Our target is a head-tail adaptor protein from Robiginitomaculum sp., or possibly one domain of it. The site is a surface of strands and neighbouring loops, where hydrophobic patches lie among polar and charged side chains.

Here is the target sequence: MIRLREMSERIVVQTPITTADAAGGQGIVWQNLASLWAEVRPASATEGNRIGGTTTRRFLKIFIRERSDIALPIQVIWVGKTLRVLALRANGPGHTELECEEILQ

And here is our starting binder, an antibody Fv: VH: QVQLQQPGAELVKPGASVKLSCKASGYTFTEYNINWVKQRPGQGLEWIGNINIETGQTNYNEKFKRKATLTVDTSSSTAYMQLSSLTSDDSAVYYCVRFTLGPGDFNYWGQGTLVTVSA VL: DIVMTQAAPSVSVTPGESVSISCRSSKSLLADINIRRLYWFLQRPGQSPQLLIYRISKRDSGVPDRFSGSGSGTAFTLRISRVEAEDVGVYYCLQATQFPFTFGAGTKLELK

In silico complex, binder last:
């Protein structure tokens, strides 16, 4: 049986907290929820079109051990990159797949 | 089994400092934040702040920012809160709490440490 | 700071009857992020607080179904049906939507 998961990458899962800004409005700060070992796999890159250019979207799949405190909305920090989490899926016994898109710039 | 172990009591003099400990067991210490909560005798609960174990990043209630200092020792799986310049208003039970900002069932409280500030 | 107000400092109830405990926030807890971080805790005499309800209405594991939470925006209610002797204690609401996290002052449940 080939082992398909190796939890060798460190990620930080973040959750949003609202803040009051100086003008009396609301902002959002992303607070660290958990630091975890994970497996990170590249997924497909999808090029998008726009007037006058091409935008490359970078997708990744991240696998973690299952936890009840991980639910959308969340984002992930991995090797200095901010990843938007689009979906959570069960993946095999005791694991959760995070479908992620890299937030460029 | 998740446990947060705290000493039962501390008796201290006004003006002194005290360092309260919270020893975690039964889980991977670096994967969860620790929060601290104050409860004066016969009164309600106040959130003091929290600390991310892996990074040491802290968030403080402004009311306590000059009173409390949160630290961790990952090698001993222990979180600490130092209270400075103690007065009678600091006499309270202090809880450490593994309180996640996610859903549900990761809310574990220590038994609390009773701090008594007495001349 | 978001102020959490529990208007009743205590309630008395006959065992087997129902009671509601109110909590009101000074600011809406239904921010654009839709997180709804409103919690209810019970502190029994001599014990640490115990989580009952998270996200306004979700019961924590092992909490009997006679506890229910409801509310929206700024007004929240914990309802306890068929009150038992072991329900005696102080009930606190907590918001964790905005720093600093803030508790209500508590409502003590007593039996007649």
């Amino acid at each position: 049986m080939i082992r398909l998961r190796e939890m060798s990458e460190r990620i930080v899962v973040q959750t949003p907290i609202t803040t009051a800004d100086a003008a009396g409005g609301q902002g959002i700060v992303w607070q660290n929820l958990a630091s975890l070992w994970a497996e990170v796999r590249p997924a497909s890159a999808t090029e998008g079109n726009r007037i006058g250019g091409t935008t490359t979207r970078r997708f990744l799949k991240i696998f973690i051990r299952e936890r009840s405190d991980i639910a959308l909305p969340i984002q992930v920090i991995w090797v200095g990159k901010t990843l938007r989490v689009l979906a959570l899926r069960a993946n095999g016994p005791g694991h959760t797949e995070l479908e992620c898109e890299e937030i460029l710039q | 089994q998740v446990q947060l172990q705290q000493p039962g009591a501390e008796l201290v003099k006004p003006g002194a400092s005290v360092k309260l400990s919270c020893k975690a067991s039964g889980y991977t210490f670096t994967e969860y934040n620790i929060n601290w909560v104050k409860q004066r005798p016969g009164q309600g609960l106040e959130w003091i702040g929290n600390i991310n174990i892996e990074t040491g990043q802290t968030n403080y209630n402004e009311k306590f920012k000059r009173k409390a200092t949160l630290t961790v020792d990952t090698s001993s799986s222990t979180a600490y809160m130092q209270l400075s310049s103690l007065t009678s208003d600091d006499s309270a039970v202090y809880y450490c709490v593994r309180f996640t900002l996610g859903p549900g069932d990761f809310n574990y409280w220590g038994q609390g440490t009773l701090v008594t500030v007495s001349a | 700071d978001i102020v959490m107000t529990q208007a009743a400092p205590s309630v008395s109830v006959t065992p087997g009857e129902s009671v509601s405990i109110s909590c009101r926030s000074s600011k809406s807890l239904l921010a654009d992020i839709n997180i709804r971080r409103l919690y209810w805790f019970l502190q029994r005499p001599g014990q640490s607080p115990q989580l009952l309800i998270y996200r306004i209405s979700k019961r924590d594991s092992g909490v009997p179904d006679r506890f229910s939470g409801s509310g929206s925006g700024t007004a929240f209610t914990l309802r306890i049906s068929r009150v038992e002797a072991e329900d005696v204690g102080v009930y606190y609401c907590l918001q964790a939507t905005q720093f600093p996290f803030t508790f209500g002052a508590g409502t003590k449940l007593e039996l007649k």

Every structure and binding effect here is computed rather than measured. Numbering runs sequentially along each chain, without an antibody numbering scheme.

At the outset, the heavy chain faces target R10, the strand from Q31 to L36, and the loop from R67 to A71. The light chain mainly covers target T15 to T18, I28 and P73. Each variant is built on the best design so far, which we call the incumbent.

## Heavy-chain N33E

Compared with the incumbent, the binder carrying heavy-chain N33E shows a loss of predicted affinity. The original asparagine, in CDR-H1, hydrogen bonds to the backbone of target N32. Glutamate is longer, charged and unable to donate a hydrogen bond, so it may suit that backbone poorly, though the variant cannot be placed reliably enough to tell.

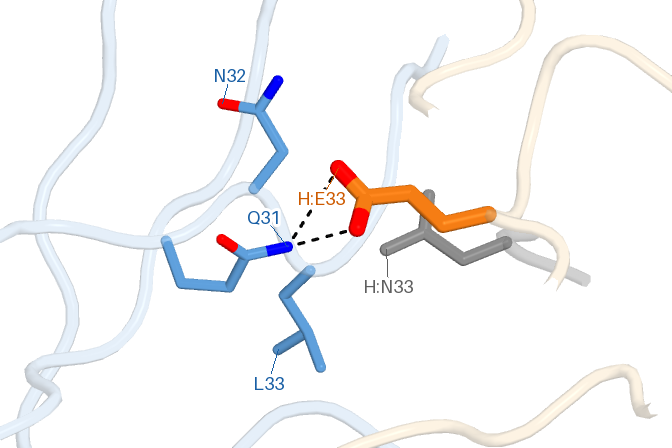
Heavy-chain N33E, with the old side chain in gray, the new one in orange, and target Q31, N32 and L33 in blue. Here and below, any dashes link polar atoms that lie close in one sampled model; a bond that most other predictions lack is treated as absent in the text.

## Heavy-chain T55I, light-chain I35V

Carrying heavy-chain T55I and light-chain I35V, the binder is expected to attach less firmly. Heavy-chain position 55 only grazes target N32 either way. Light-chain I35 rests against target P16 and P73, whereas the shorter valine reaches only P73. Thinner cover of those prolines may contribute, but we cannot separate the substitutions.

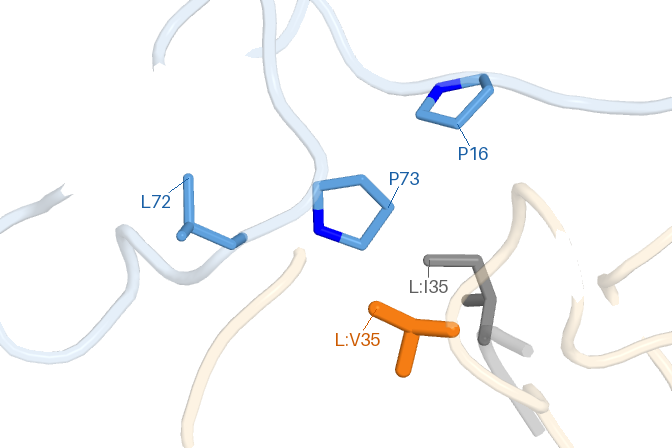
Light-chain I35V beside target P16, L72 and P73.

## Heavy-chain N33V

Following heavy-chain N33V, predicted binding is reduced. Valine has no polar side-chain group to keep the hydrogen bond to the target N32 backbone, and no dependable binding geometry emerges. We can infer that the bond matters, at least within this starting interface.

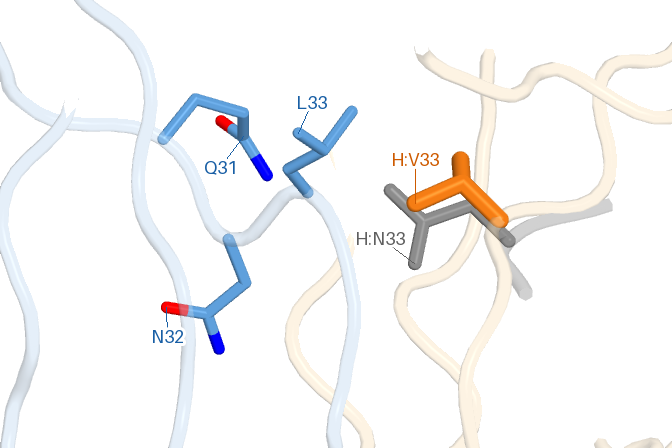
Heavy-chain N33V, overlaid on the earlier pose, near target Q31, N32 and L33.

## Heavy-chain E31W, light-chain K27T

Against the incumbent, the variant with heavy-chain E31W and light-chain K27T loses computed affinity. Heavy-chain E31 forms a salt bridge with target R67 and touches L36. Tryptophan instead lies against target R10 and S35, and the binder shifts, breaking the salt bridge from heavy-chain E54 to R10. Light-chain position 27 also lets go of target Q26. New hydrogen bonds appear, but apparently do not compensate.

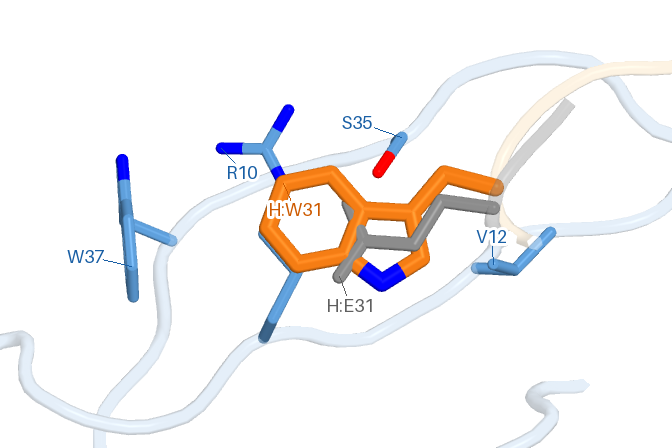
Heavy-chain E31W near target R10, V12, S35 and W37, with the old binder overlaid on the new pose.

## Heavy-chain P103F and D105E, light-chain R37I

With heavy-chain P103F and D105E plus light-chain R37I, the binder is predicted to hold far less firmly. In the incumbent, heavy-chain P103 sits against target D69 and A71, and heavy-chain D105 hydrogen bonds to target S68. Light-chain R37 bonds to target T15 and the P16 backbone, which an isoleucine side chain cannot do. Lost bonds and a bulkier CDR-H3 are both plausible causes, but the variant's placement is uncertain.

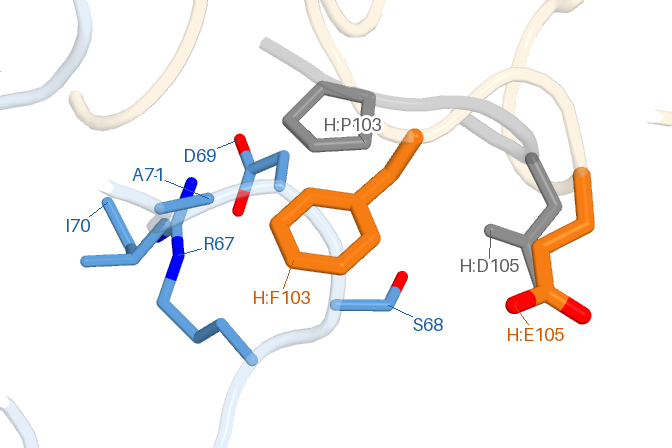
Heavy-chain P103F and D105E, overlaid on the earlier pose, along target R67 to A71.

## Heavy-chain E54F, light-chain F99L

After heavy-chain E54F and light-chain F99L, modelled binding weakens. Phenylalanine cannot keep the salt bridge between heavy-chain E54 and target R10, while leucine offers less surface where light-chain F99 meets target I17 and Q31. Without a trustworthy model of the complex, we cannot assign the loss to either.

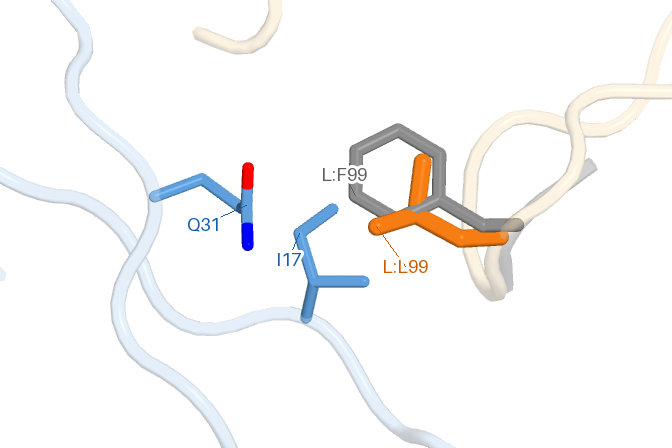
Light-chain F99L beside target I17 and Q31.

## Heavy-chain E54W and T100S, light-chain F99L

Relative to the incumbent, the binder with heavy-chain E54W and T100S and light-chain F99L gains predicted affinity. The tryptophan, in CDR-H2, gives up the salt bridge but spreads across target R10, S35 and W37; a broad indole ring suits both arginine and aromatic neighbours. The serine stays against target D69 and adds a hydrogen bond to it, and the leucine still meets target I17 and Q31. Heavy-chain T30, N52 and T55 also gain hydrogen bonds to target R10, S35 and N32, respectively.

The previous variant shares the leucine, which points toward the heavy-chain substitutions without isolating either. All three carry forward in the new incumbent.

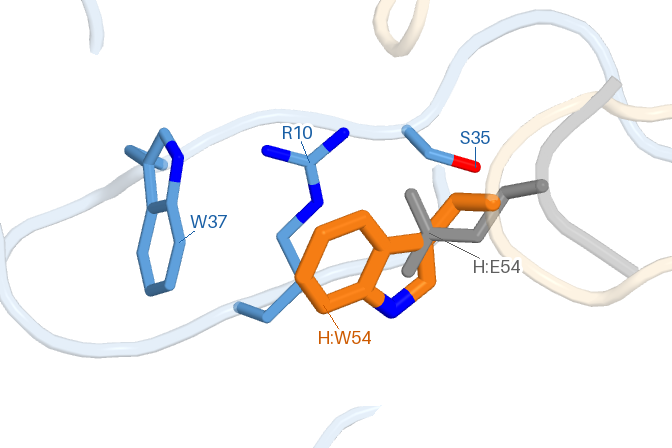
Heavy-chain E54W beside target R10, S35 and W37.

## Heavy-chain T30R and E31K

Carrying heavy-chain T30R and E31K, the binder is expected to attach much less firmly. The threonine hydrogen bonds to target R10, and the glutamate pairs with target R67. Placing positive charges beside those arginines probably causes repulsion, although we have no reliable structure to show it.

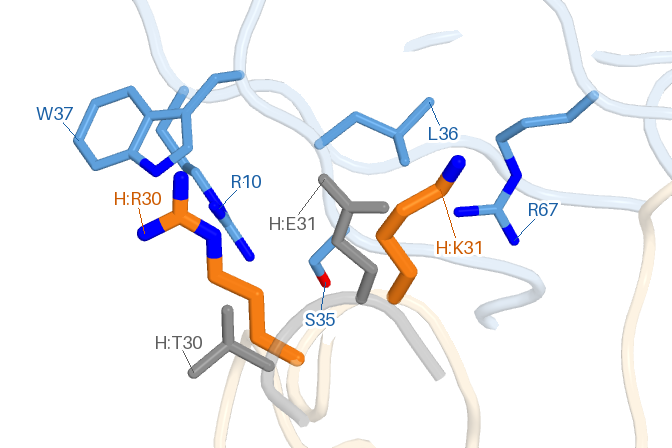
Heavy-chain T30R and E31K, overlaid on the earlier pose, near target R10, L36 and R67.

## Heavy-chain T55L and F106Y, light-chain Q98V

Following heavy-chain T55L and F106Y with light-chain Q98V, computed binding falls sharply. Leucine cannot reproduce the threonine's hydrogen bond to target N32. Tyrosine adds a hydroxyl to a ring lying against target S68, and valine shortens a side chain that runs along target T18 and T19. The prediction settles on no clear arrangement, so any of these could be responsible.

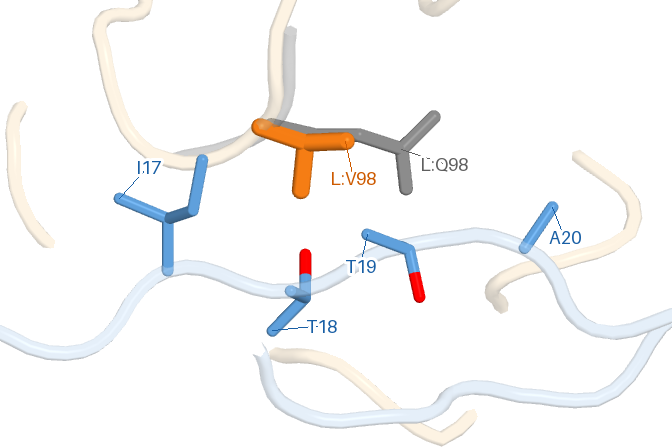
Light-chain Q98V, overlaid on the earlier pose, along target I17 to A20.

## Heavy-chain Y32L, light-chain I33Q

Next to the incumbent, the variant with heavy-chain Y32L and light-chain I33Q shows a large loss of predicted affinity. The first substitution removes an aromatic ring from beside target R67. The second puts a polar amide where isoleucine meets the hydrophobic target residues P16, I17 and I28. Either could spoil the packing, but the new contacts are too uncertain to read.

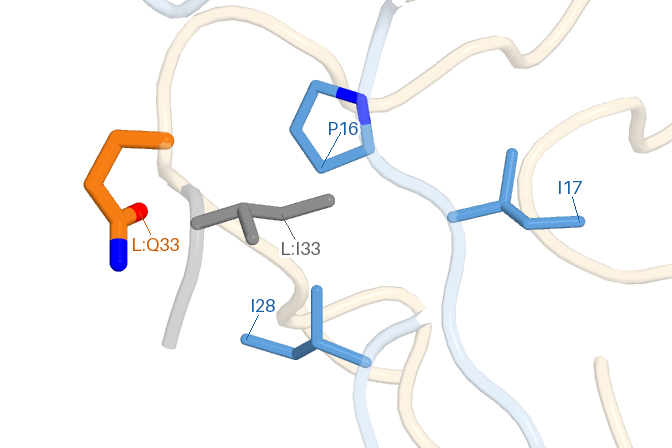
Light-chain I33Q, overlaid on the earlier pose, near target P16, I17 and I28.

## Heavy-chain P103N

With heavy-chain P103N alone, the binder is modelled to hold less firmly. Proline lies against target D69 and A71. Asparagine keeps the D69 contact, leaves A71 and hydrogen bonds to the target S68 backbone, while heavy-chain D105 also bonds to S68. So extra hydrogen bonds need not help: proline's rigidity and nonpolar fit may be worth more here.

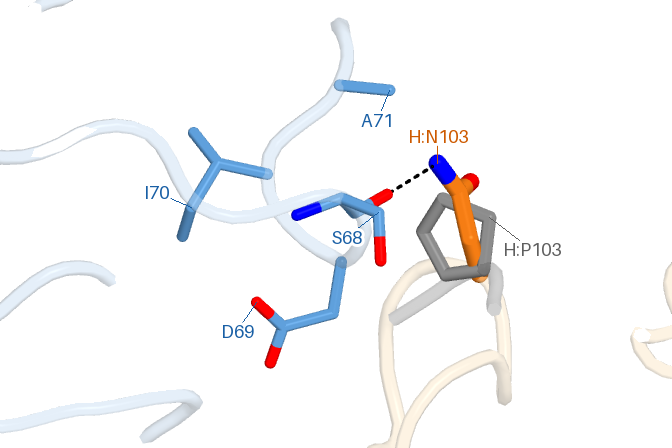
Heavy-chain P103N beside target S68 to A71.

## Heavy-chain W54Q and F106K, light-chain T97Q

After heavy-chain W54Q and F106K with light-chain T97Q, predicted binding is greatly reduced. Heavy-chain Q54 loses target W37 and hardly reaches R10 or S35. The lysine gives up the phenylalanine's contact with target S68, and heavy-chain S100 comes away from target D69. Light-chain position 97 keeps its hydrogen bonds to target T18, which it makes through its backbone. The damage therefore seems to lie mainly on the heavy-chain side.

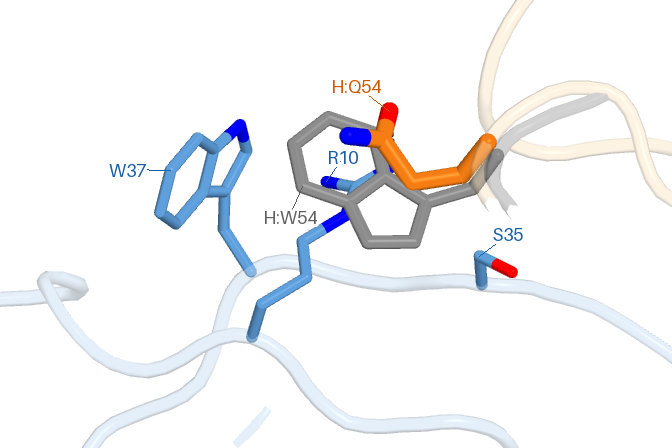
Heavy-chain W54Q near target R10, S35 and W37.

## Heavy-chain G104N, light-chain K27Y and Q98S

Compared with the incumbent, the binder bearing heavy-chain G104N and light-chain K27Y and Q98S has lower computed affinity. Each new residue finds a partner on the target: asparagine at S68, tyrosine at Q26 and serine at the T18 backbone. However, the glutamine's packing along target T18 and T19 disappears, and light-chain I33 loses target I17. These mixed changes do not clearly explain the result.

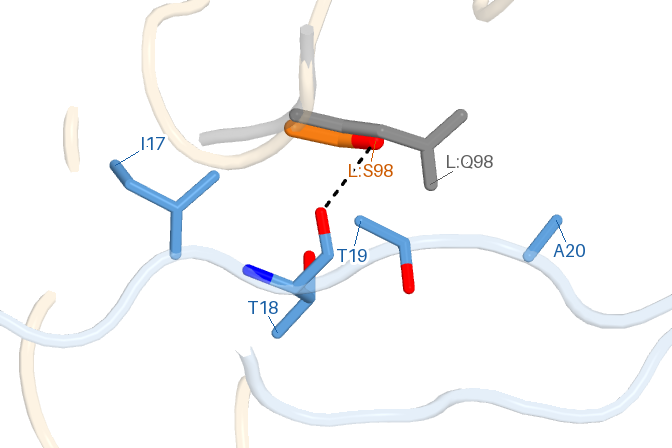
Light-chain Q98S along target I17 to A20.

## Heavy-chain T30D, light-chain I33M

Carrying heavy-chain T30D and light-chain I33M, the binder is expected to attach more firmly. Aspartate keeps the backbone hydrogen bond to target R10 and turns the side-chain bond into a salt bridge. Flexible, nonpolar methionine stays on target P16 and reaches W30 and P73, where isoleucine met I17 and I28. Both are plausible contributors, and they go forward together in the new incumbent.

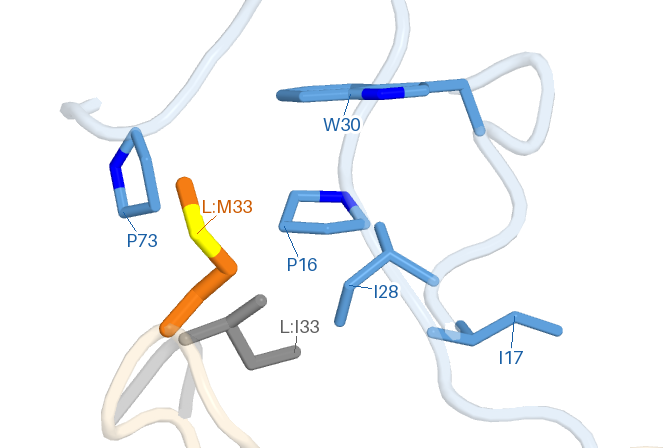
Light-chain I33M among target P16, I17, I28, W30 and P73.

## Heavy-chain N52D

Following heavy-chain N52D, modelled binding is enhanced. This CDR-H2 asparagine touches target N32 and hydrogen bonds to S35. Aspartate, nearly the same shape, bonds to both, plausibly because its carboxylate is the better acceptor. The gain comes even though heavy-chain E31 loses its salt bridge to target R67 and a backbone bond to S35. Here we can credit a single substitution, and it joins the incumbent.

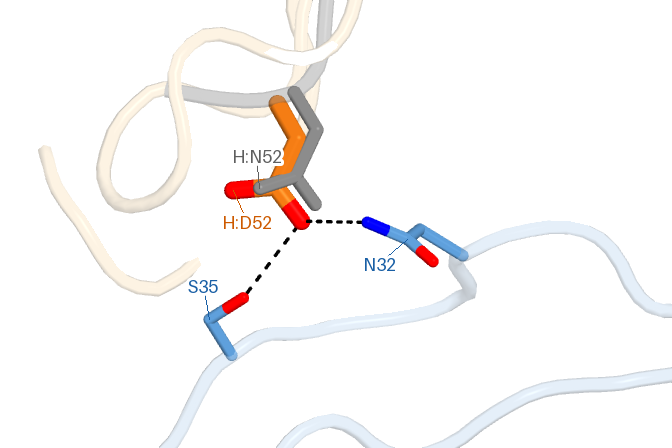
Heavy-chain N52D beside target N32 and S35.

## Heavy-chain Q57D, light-chain I35L and K58N

Against the incumbent, the variant with heavy-chain Q57D and light-chain I35L and K58N shows essentially no change in predicted affinity. Aspartate preserves the hydrogen bond to target N32, and light-chain position 58 has no lasting contact either way. Leucine keeps target P16 but loses P73, and light-chain M33 loses packing too. A new bond from light-chain N34 to the target L72 backbone may offset this. The incumbent stays.

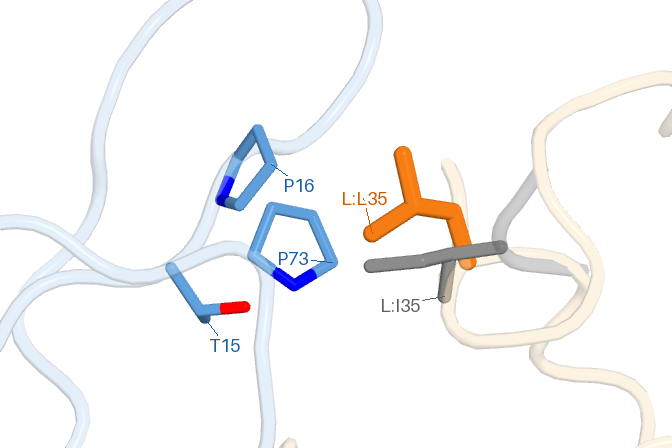
Light-chain I35L near target T15, P16 and P73.

## Heavy-chain N33V, light-chain L30D

With heavy-chain N33V and light-chain L30D, the binder is predicted to hold about as firmly as before. Valine gives up the bond to the target N32 backbone, while light-chain position 30 only brushes target Q26 in either form. Recall that this valine was costly in the starting design. A better-supported interface may now absorb the loss, helped by heavy-chain E31 regaining target R67, though the light-chain substitution could also play a part. Neither is kept.

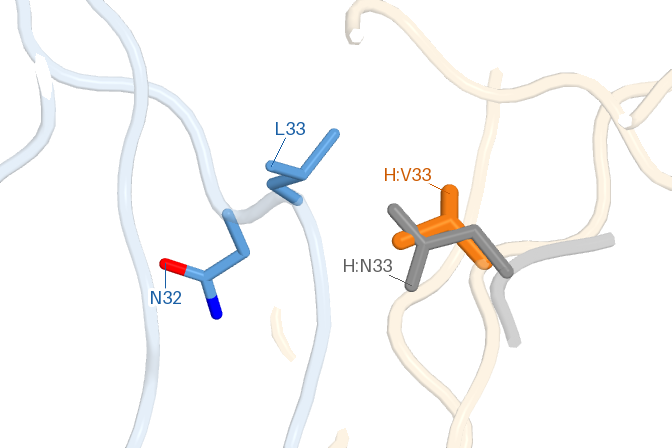
Heavy-chain N33V beside target N32 and L33.

## What this target wants

The best design overall carries heavy-chain T30D, N52D, E54W and T100S with light-chain I33M and F99L. Its predicted binding is far better than the starting design's, and its interface is modelled with confidence.

Here is its sequence: VH: QVQLQQPGAELVKPGASVKLSCKASGYTFDEYNINWVKQRPGQGLEWIGNIDIWTGQTNYNEKFKRKATLTVDTSSSTAYMQLSSLTSDDSAVYYCVRFSLGPGDFNYWGQGTLVTVSA VL: DIVMTQAAPSVSVTPGESVSISCRSSKSLLADMNIRRLYWFLQRPGQSPQLLIYRISKRDSGVPDRFSGSGSGTAFTLRISRVEAEDVGVYYCLQATQLPFTFGAGTKLELK

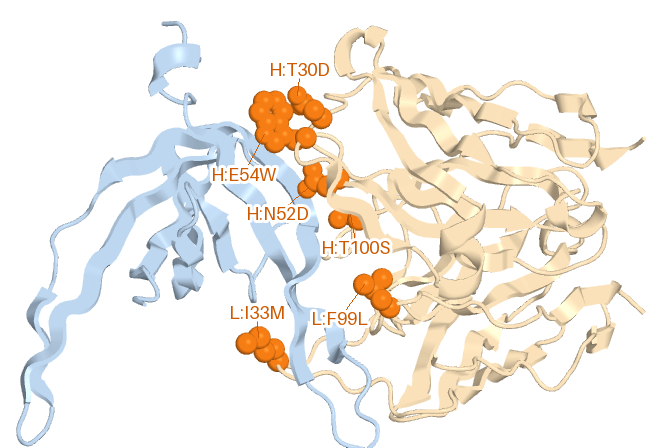
The whole final complex, with the target pale blue, the binder pale orange and side chains that differ from the start as orange spheres.

Around target R10, S35 and W37, the predictions favor an acid at heavy-chain position 30 and tryptophan at 54, though each arrives with other substitutions. The cleanest evidence is for aspartate at heavy-chain 52, accepting hydrogen bonds from target N32 and S35. Along the target loop from R67 to A71, they favor keeping heavy-chain E31, the aromatic Y32 and F106, and the rigid P103, with a small hydroxyl side chain at heavy-chain 100.

On the light chain, they favor hydrophobic side chains at 33 and 35 over target P16 and P73, and leucine at 99 against target I17. Light-chain R37, Q98 and the backbone of T97 complete the hold on that strand.

The changes to avoid, as far as these often combined substitutions can tell us, are positive charges facing target R10 and R67, smaller or polar residues over the hydrophobic patches, and trading close packing for an extra hydrogen bond.